# Editing a minibinder against a Leptolyngbyaceae nuclease

The target is a nuclease from Leptolyngbyaceae, possibly a single domain of it.

Target sequence: MTQDSSDLITQLKAACDNLLWITESEHPFEAFCWQDQTASDLTDEQLLELTHHSIDTIVKTVDLDSFFEFVTQSQDWYSDEEIETMKKYQQLVATLKQHLTHLKVYRLGEIQLDIYIIGQTPNSHLAGITTKAVET

Starting binder sequence: MDKDERELEELLEEARRLLEEVRGRGLRELVEALENLIEAVQYILNEKRRNRENMSERERDMFRYYIRVLKRRLRKLIREIREELRRQ

Here is the predicted structure of the unmutated complex.
């Protein structure tokens, strides 16, 4: 791992600290950097191989801002706890956009989902954060 | 009524019973927090009912998220209050 990749992972980990992605399950985010992969033309097949999923796993994409829409919006009923979490998510999105370009959200599976938020580093490597969800 | 909504309603009823149980027992800050959370929960449930017939898929996902957040908070606060009562 190069120094630049280590710095990126550290910053992504800090931005994810104490955040849980809440669906029917609750999961933290984990940071990754795939130094052996370049950003050009990541296919669904390559993504499934990199993440150790079977070739028949369903892959869907979601726009980054749409994915984070509800966690980054203020509501009148929010207390300090919800406002603090919202601000952490706003900072997470800002950190992702600061360090990565061409960000996409990949949803792998159907009911039990692995979620990969993947962008391109300045060195053209693939990096981002991942979490899990359960949606029925 | 879905599972998340049913569970939130059950927690709300438990929270209201707990509020009556702890009345006057010196847990003023926790009691105030519970009262505020009950109000937020009731607000969200009422808003979902009001929009039931015209709810878009986006709005349905929004309420699902809010209900899950409120369930998590209510469980944590109830647990904290009960632990404090046990210590008395």
């Amino acid at each position: 791992m190069t120094q630049d990749s280590s710095d990126l992972i550290t910053q992504l980990k800090a931005a994810c600290d104490n955040l849980l992605w809440i669906t029917e399950s609750e999961h933290p985010f984990e940071a990754f950097c795939w130094q052996d992969q370049t950003a050009s033309d990541l296919t669904d097949e390559q993504l499934l191989e990199l993440t150790h999923h079977s070739i028949d796993t369903i892959v869907k994409t979601v726009d980054l801002d749409s994915f984070f829409e509800f966690v980054t919006q203020s509501q009148d009923w929010y207390s300090d706890e919800e406002i603090e979490t919202m601000k952490k998510y706003q900072q997470l999105v800002a950190t992702l956009k600061q360090h990565l370009t061409h960000l996409k959200v990949y949803r792998l599976g159907e009911i039990q989902l692995d979620i990969y938020i993947i962008g391109q580093t300045p060195n053209s490597h693939l990096a981002g954060i991942t979490t899990k969800a359960v949606e029925t | 009524m879905d599972k998340d909504e049913r569970e939130l309603e059950e927690l709300l009823e438990e929270a209201r019973r707990l509020l009556e149980e702890v009345r006057g027992r010196g847990l003023r800050e926790l009691v105030e927090a519970l009262e505020n959370l009950i109000e937020a929960v009731q607000y969200i449930l009422n808003e979902k009912r009001r929009n039931r017939e015209n709810m878009s898929e986006r709005e349905r996902d929004m309420f699902r998220y809010y209900i899950r957040v409120l369930k998590r908070r209510l469980r944590k606060l109830i647990r904290e209050i009960r632990e404090e009562l046990r210590r008395q």

All structures and binding effects described here are computed predictions, not laboratory measurements.

## Step 1: R58I and D61E

In the binder's third helix, R58 forms a salt bridge with target E69, and both R58 and D61 rest against target F70. The pair of edits is disfavored by the calculation. Both new residues still reach F70, but isoleucine cannot keep the salt bridge, which may contribute.

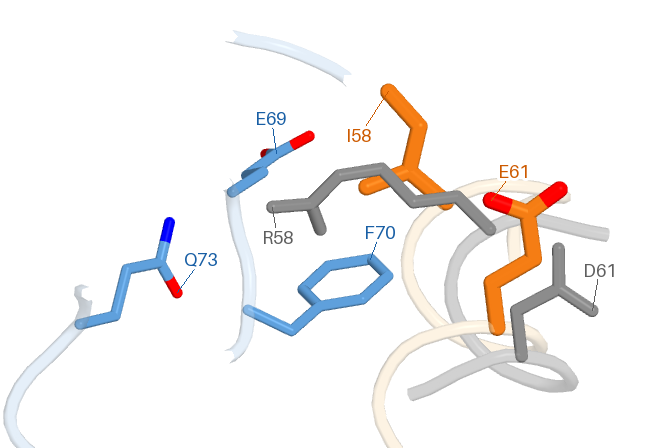
R58I and D61E near target E69, F70 and Q73, with old side chains gray, new ones orange and target residues blue. Only one of the repeated predictions is pictured each time, with dashes for its possible hydrogen bonds; the text goes by what most predictions agree on, which may be fewer bonds.

## Step 2: Y66I and V69K

Binder Y66 hydrogen-bonds to target Q75 and lies against Q75 and W77, while V69 only grazes target W77 and E82. The modelled interaction gets weaker. K69 reaches target W77, Y78 and E82, but I66 nearly loses contact, and binder R73 gives up its salt bridge to target E81. These losses may outweigh the lysine's reach.

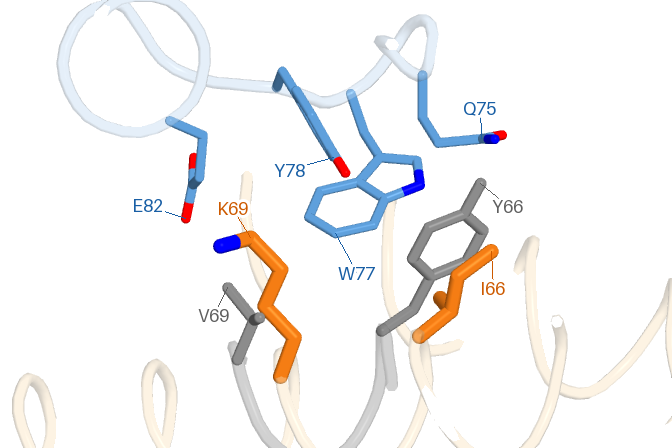
Y66I and V69K with target Q75, W77, Y78 and E82.

## Step 3: R68F and L70P

Binder R68 touches target T23 and pairs with E24 and E135; L70 leans on target W77. The predicted effect is negative. Both salt bridges disappear and the binder repositions, losing contacts with target F70 and V71. Proline, which lacks a backbone amide hydrogen, may also distort the helix.

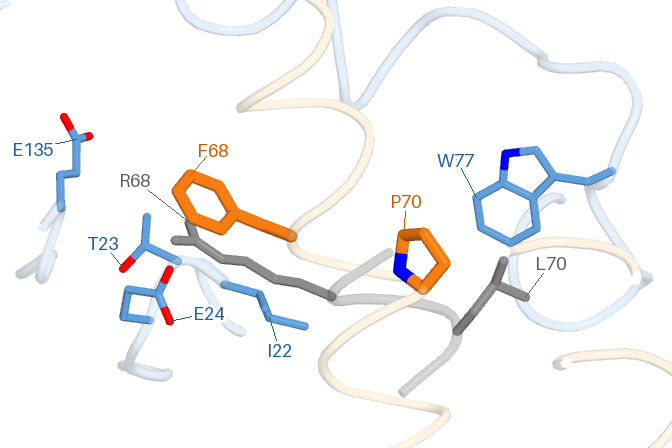
R68F and L70P with target I22, T23, E24, W77 and E135.

## Step 4: Y66L and V69S

These edits again replace Y66, the partner of target Q75 and W77, and the loosely engaged V69. The result is a large predicted loss. L66 touches both partners but cannot make the hydrogen bond, and S69 has no lasting contact. Smaller side chains probably leave the W77 region poorly covered.

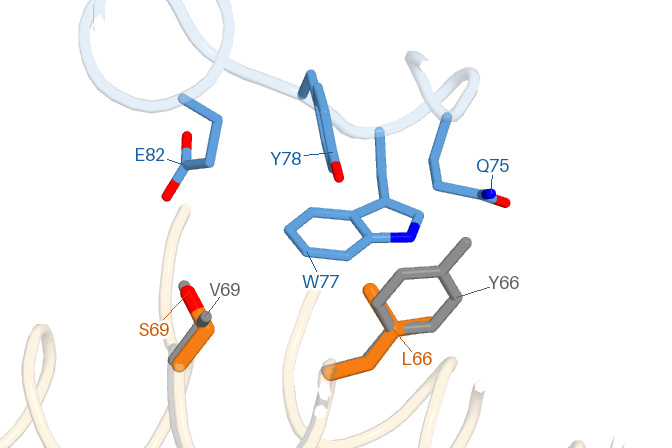
Y66L and V69S with target Q75, W77, Y78 and E82.

## Step 5: R68Y and V69L

Binder R68 holds salt bridges to target E24 and E135, and V69 skims target W77 and E82. The calculation favors the edits, and this design becomes the parent sequence. Y68 settles against target I22, as does binder Y65, while L69 reaches target W77, Y78 and E82. Binder R72 switches from target E26 to E81. Added nonpolar contact plausibly outweighs the lost salt bridges, though neither edit can be credited alone.

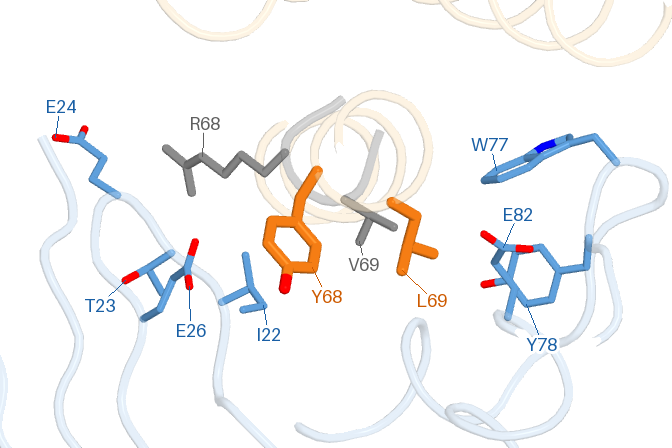
R68Y and V69L with target I22, T23, E24, E26, W77, Y78 and E82.

## Step 6: R60A and R72L

Binder R60 brushes target T136, and R72 pairs with target E81. The edits are predicted to be tolerated, with no clear gain, so the parent sequence stays. Neither replacement holds a contact, suggesting that the R72 salt bridge adds little.

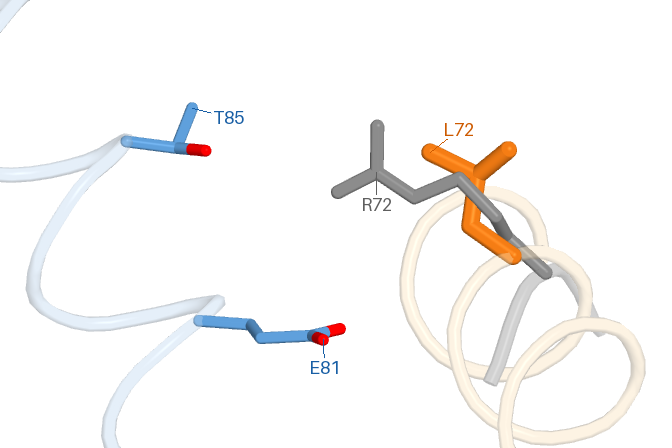
R72L with target E81 and T85.

## Step 7: L70N and R73E

Binder L70 covers target W77, while R73 hydrogen-bonds to target S79 and pairs with E82. This combination is predicted to be damaging. N70 hardly reaches W77. E73 keeps the hydrogen bond but brings a negative charge beside target E81 and E82, so repulsion and lost packing are both plausible causes.

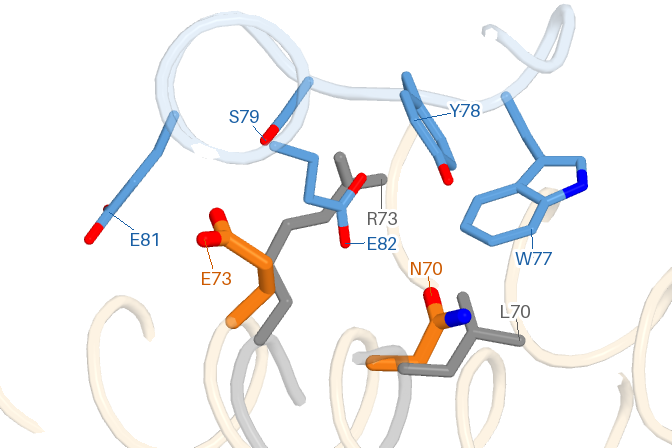
R73E and L70N with target W77, Y78, S79, E81 and E82.

## Step 8: D61S and L70R

Binder D61 sits near the similarly charged target E135, and L70 contacts target W77. A predicted loss follows. Serine removes the charge, and R70 still meets W77, but binder I44 and Y66 lose contact with that ring while others gain it. Arginine may suit this aromatic surface less well than leucine.

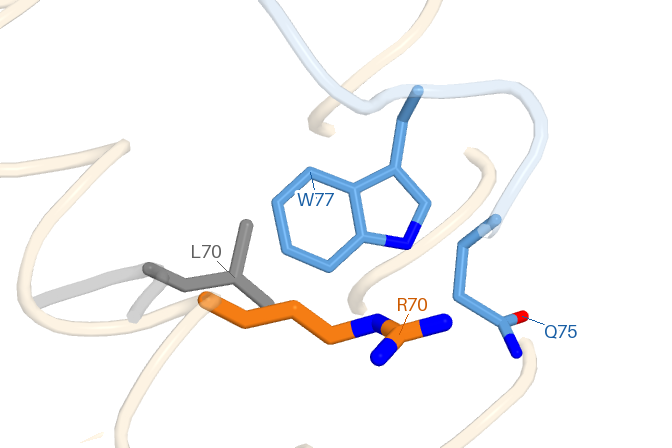
L70R with target Q75 and W77.

## Step 9: R60E and Y65F

Binder R60 is marginally in contact with target T136, whereas Y65 nestles against target I22, F70 and V71. The modelled interaction weakens. E60 makes no persistent contact, F65 loses I22, and several neighboring contacts lapse. The tyrosine hydroxyl may help seat the ring, although an added negative charge near this acidic target could also matter.

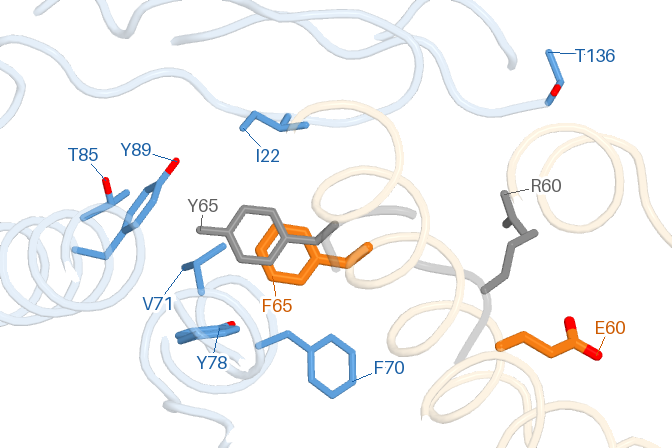
Y65F and R60E with target I22, F70, V71, Y78, T85, Y89 and T136.

## Step 10: Y65F and L70K

Binder Y65 spans target I22, F70 and V71, and L70 borders target W77. The calculation disfavors the pair. F65 keeps all three partners and adds target Y89, while K70 touches W77 and pairs with target E82. However, binder R73 loses its E82 salt bridge, and binder A40 and L69 lose W77, so lysine may be displacing useful contacts.

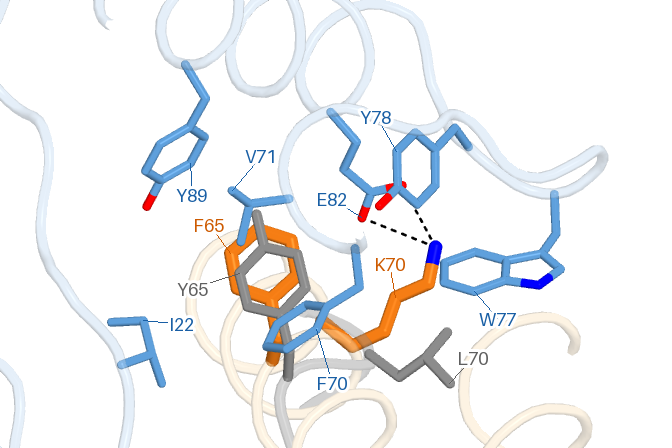
Y65F and L70K with target I22, F70, V71, W77, Y78, E82 and Y89.

## Step 11: Y43R and R73K

Y43, in the binder's second helix, has no stable target partner in the parent sequence; R73 engages target S79 and E82. The edits are predicted to be advantageous, and both are carried forward. R43 forms a salt bridge with target D76. K73 retains the S79 hydrogen bond and E82 salt bridge while adding contact with target W77. Elsewhere, binder E57 pairs with target R107 and binder R72 with E82. Better charge matching is a likely explanation, with each edit's share unknown.

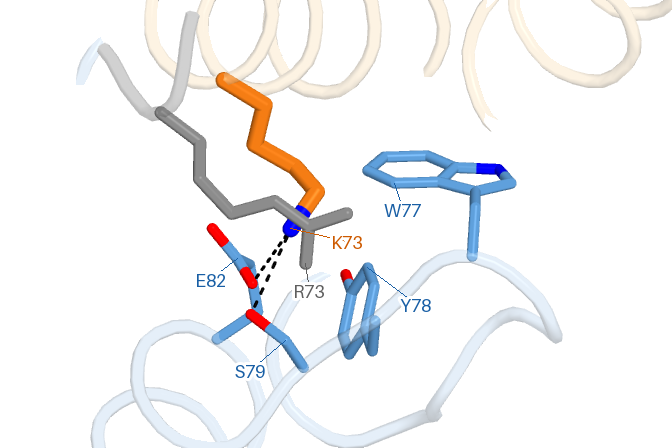
R73K with target W77, Y78, S79 and E82.

## Step 12: Y66W and K73Q

Binder Y66 hydrogen-bonds to target Q75, and K73 engages target W77, S79 and E82. The predicted effect is neutral, and the parent sequence is kept. W66 loses the hydrogen bond but still covers Q75 and W77. Q73 hydrogen-bonds to E82 and the W77 backbone, which may compensate for its missing charge.

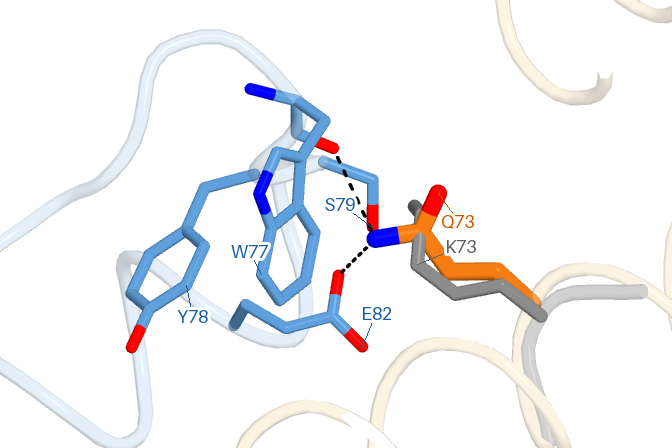
K73Q with target W77, Y78, S79 and E82.

## Step 13: E57K and R64L

Binder E57 pairs with target R107 but lies near E135, and R64 touches target T23. The modelled interaction is essentially unchanged, so neither edit is retained. K57 pairs with E135 but lies near R107, apparently trading one attraction and repulsion for another. L64 adds target I22 without evident net benefit.

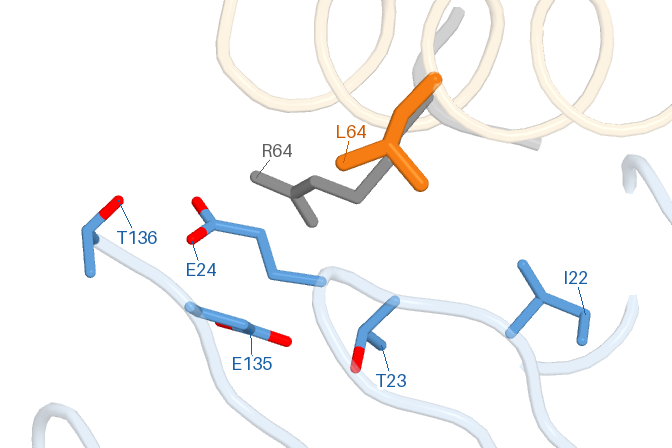
R64L with target I22, T23, E24, E135 and T136.

## Step 14: L69Y and K73R

Binder L69 fits against target W77, Y78 and E82, next to K73 with its S79 and E82 bonds. The predicted effect is strongly negative. Y69 hydrogen-bonds to E82 and R73 pairs with target E81 and E82, but the binder moves, breaking its salt bridges to target D76 and R107. Since earlier parent sequences accommodate R73, tyrosine's bulk is the likelier cause.

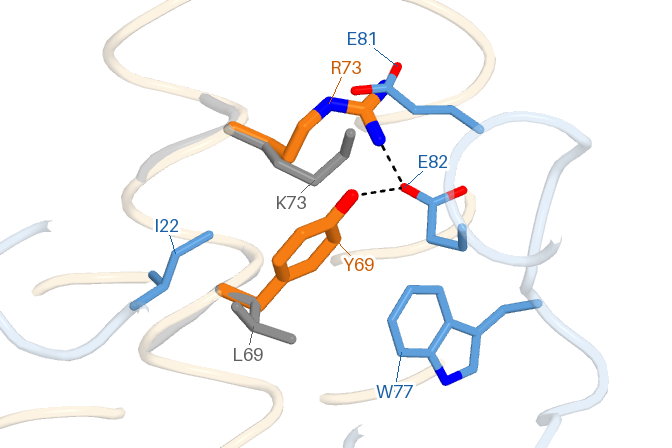
L69Y and K73R with target I22, W77, E81 and E82, the old binder overlaid on the new pose.

## Step 15: Y65F and Y66W

Binder Y65 contacts target I22, F70 and V71, while Y66 contacts target Q75 and W77. Together the edits are disfavored by the calculation. Both rings keep their neighbors, but the Q75 hydrogen bond and binder R72's salt bridge to target E82 vanish. Y66W is tolerated in step 12, whereas Y65F recurs in predicted losses, casting suspicion on position 65. The contacts do not explain why its hydroxyl would matter.

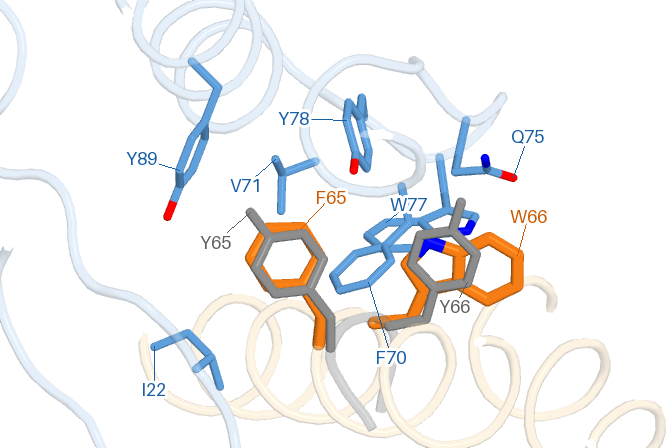
Y65F and Y66W with target I22, F70, V71, Q75, W77, Y78 and Y89.

## Step 16: R58Y and D61N

Binder R58 pairs with target E69, and D61 touches target F70 near E135. The calculation shows no clear preference, leaving the parent sequence in place. Y58 lies against E69 and F70, and N61 keeps F70 without the negative charge. Ring contact and reduced repulsion may offset the lost salt bridge.

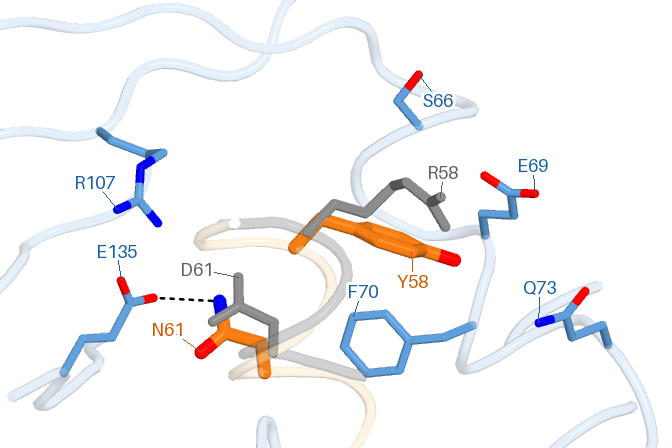
R58Y and D61N with target S66, E69, F70, Q73, R107 and E135.

## Step 17: M62Q and Y68R

Binder M62 rests on target F70, and Y68 on target I22 and E26. The modelled interaction gets much weaker. Q62 still meets F70, but with a polar amide. R68 leaves I22 for target T23 and E24, and binder E57 loses target R107. Both edits give up hydrophobic surface, which probably contributes.

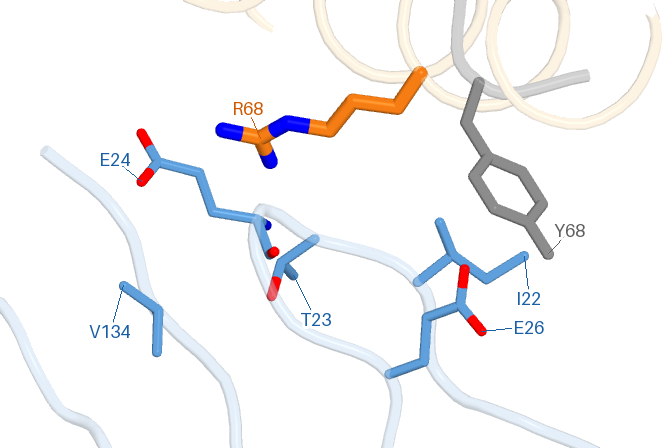
Y68R with target I22, T23, E24, E26 and V134.

## Step 18: D61Q and Y68W

Binder D61 adjoins target F70 and E135, while Y68 covers target I22 and E26. The edits are predicted to be tolerated but are not carried forward. Q61 hydrogen-bonds to E135, and W68 keeps both partners while hydrogen-bonding to E26. Binder R72 loses its salt bridge to target E82, perhaps cancelling these additions.

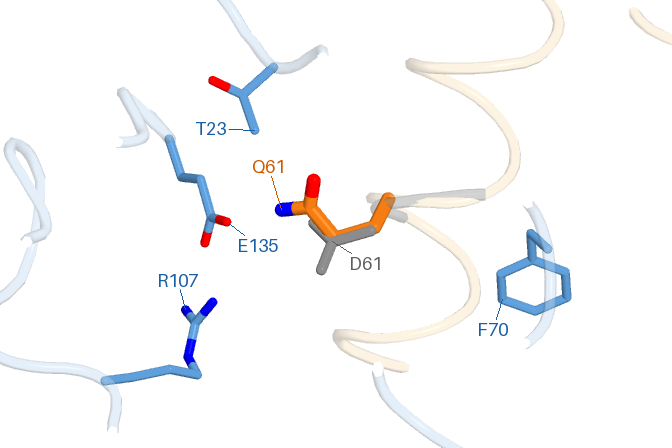
D61Q with target T23, F70, R107 and E135.

## The resulting design

The best design is the parent sequence from step 11, carrying Y43R, R68Y, V69L and R73K. It shows a large predicted gain over the start, and its interface is modelled with confidence.

Final binder sequence: MDKDERELEELLEEARRLLEEVRGRGLRELVEALENLIEAVQRILNEKRRNRENMSERERDMFRYYIYLLKRKLRKLIREIREELRRQ

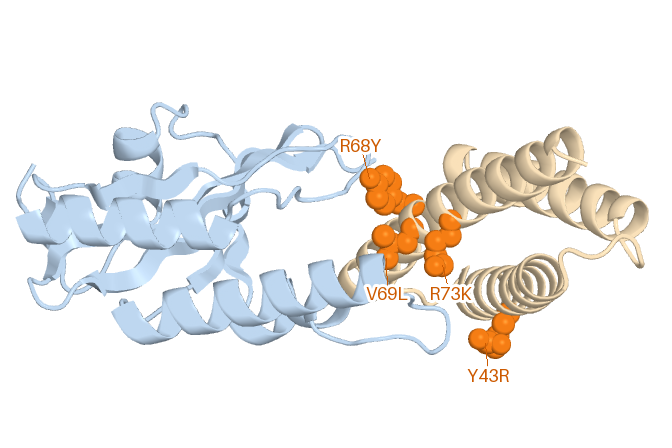
The whole final complex, with the target pale blue, the binder pale orange and side chains that differ from the start as orange spheres.

## What this target wants from a binder

The predictions favor a helix presenting hydrophobic and aromatic side chains to target I22, F70, V71, W77 and Y78. On the binder, this means methionine at 62, tyrosine at 65, tyrosine or perhaps tryptophan at 66 and 68, and leucine at 69 and 70. Around that core they favor arginine at 43 for target D76, and lysine at 73 for target S79 and E82, where glutamine also appears tolerated. Binder positions 57, 58, 60, 61, 64 and 72 each accept some substitution.

Because edits come in pairs, individual preferences remain inferences. The predictions argue against shrinking 66, removing the hydroxyl at 65, placing serine or tyrosine at 69, putting proline, polar or charged residues at 70, and bringing a negative charge to 73. They give little support to new salt bridges that come at the expense of contact with target I22 and W77.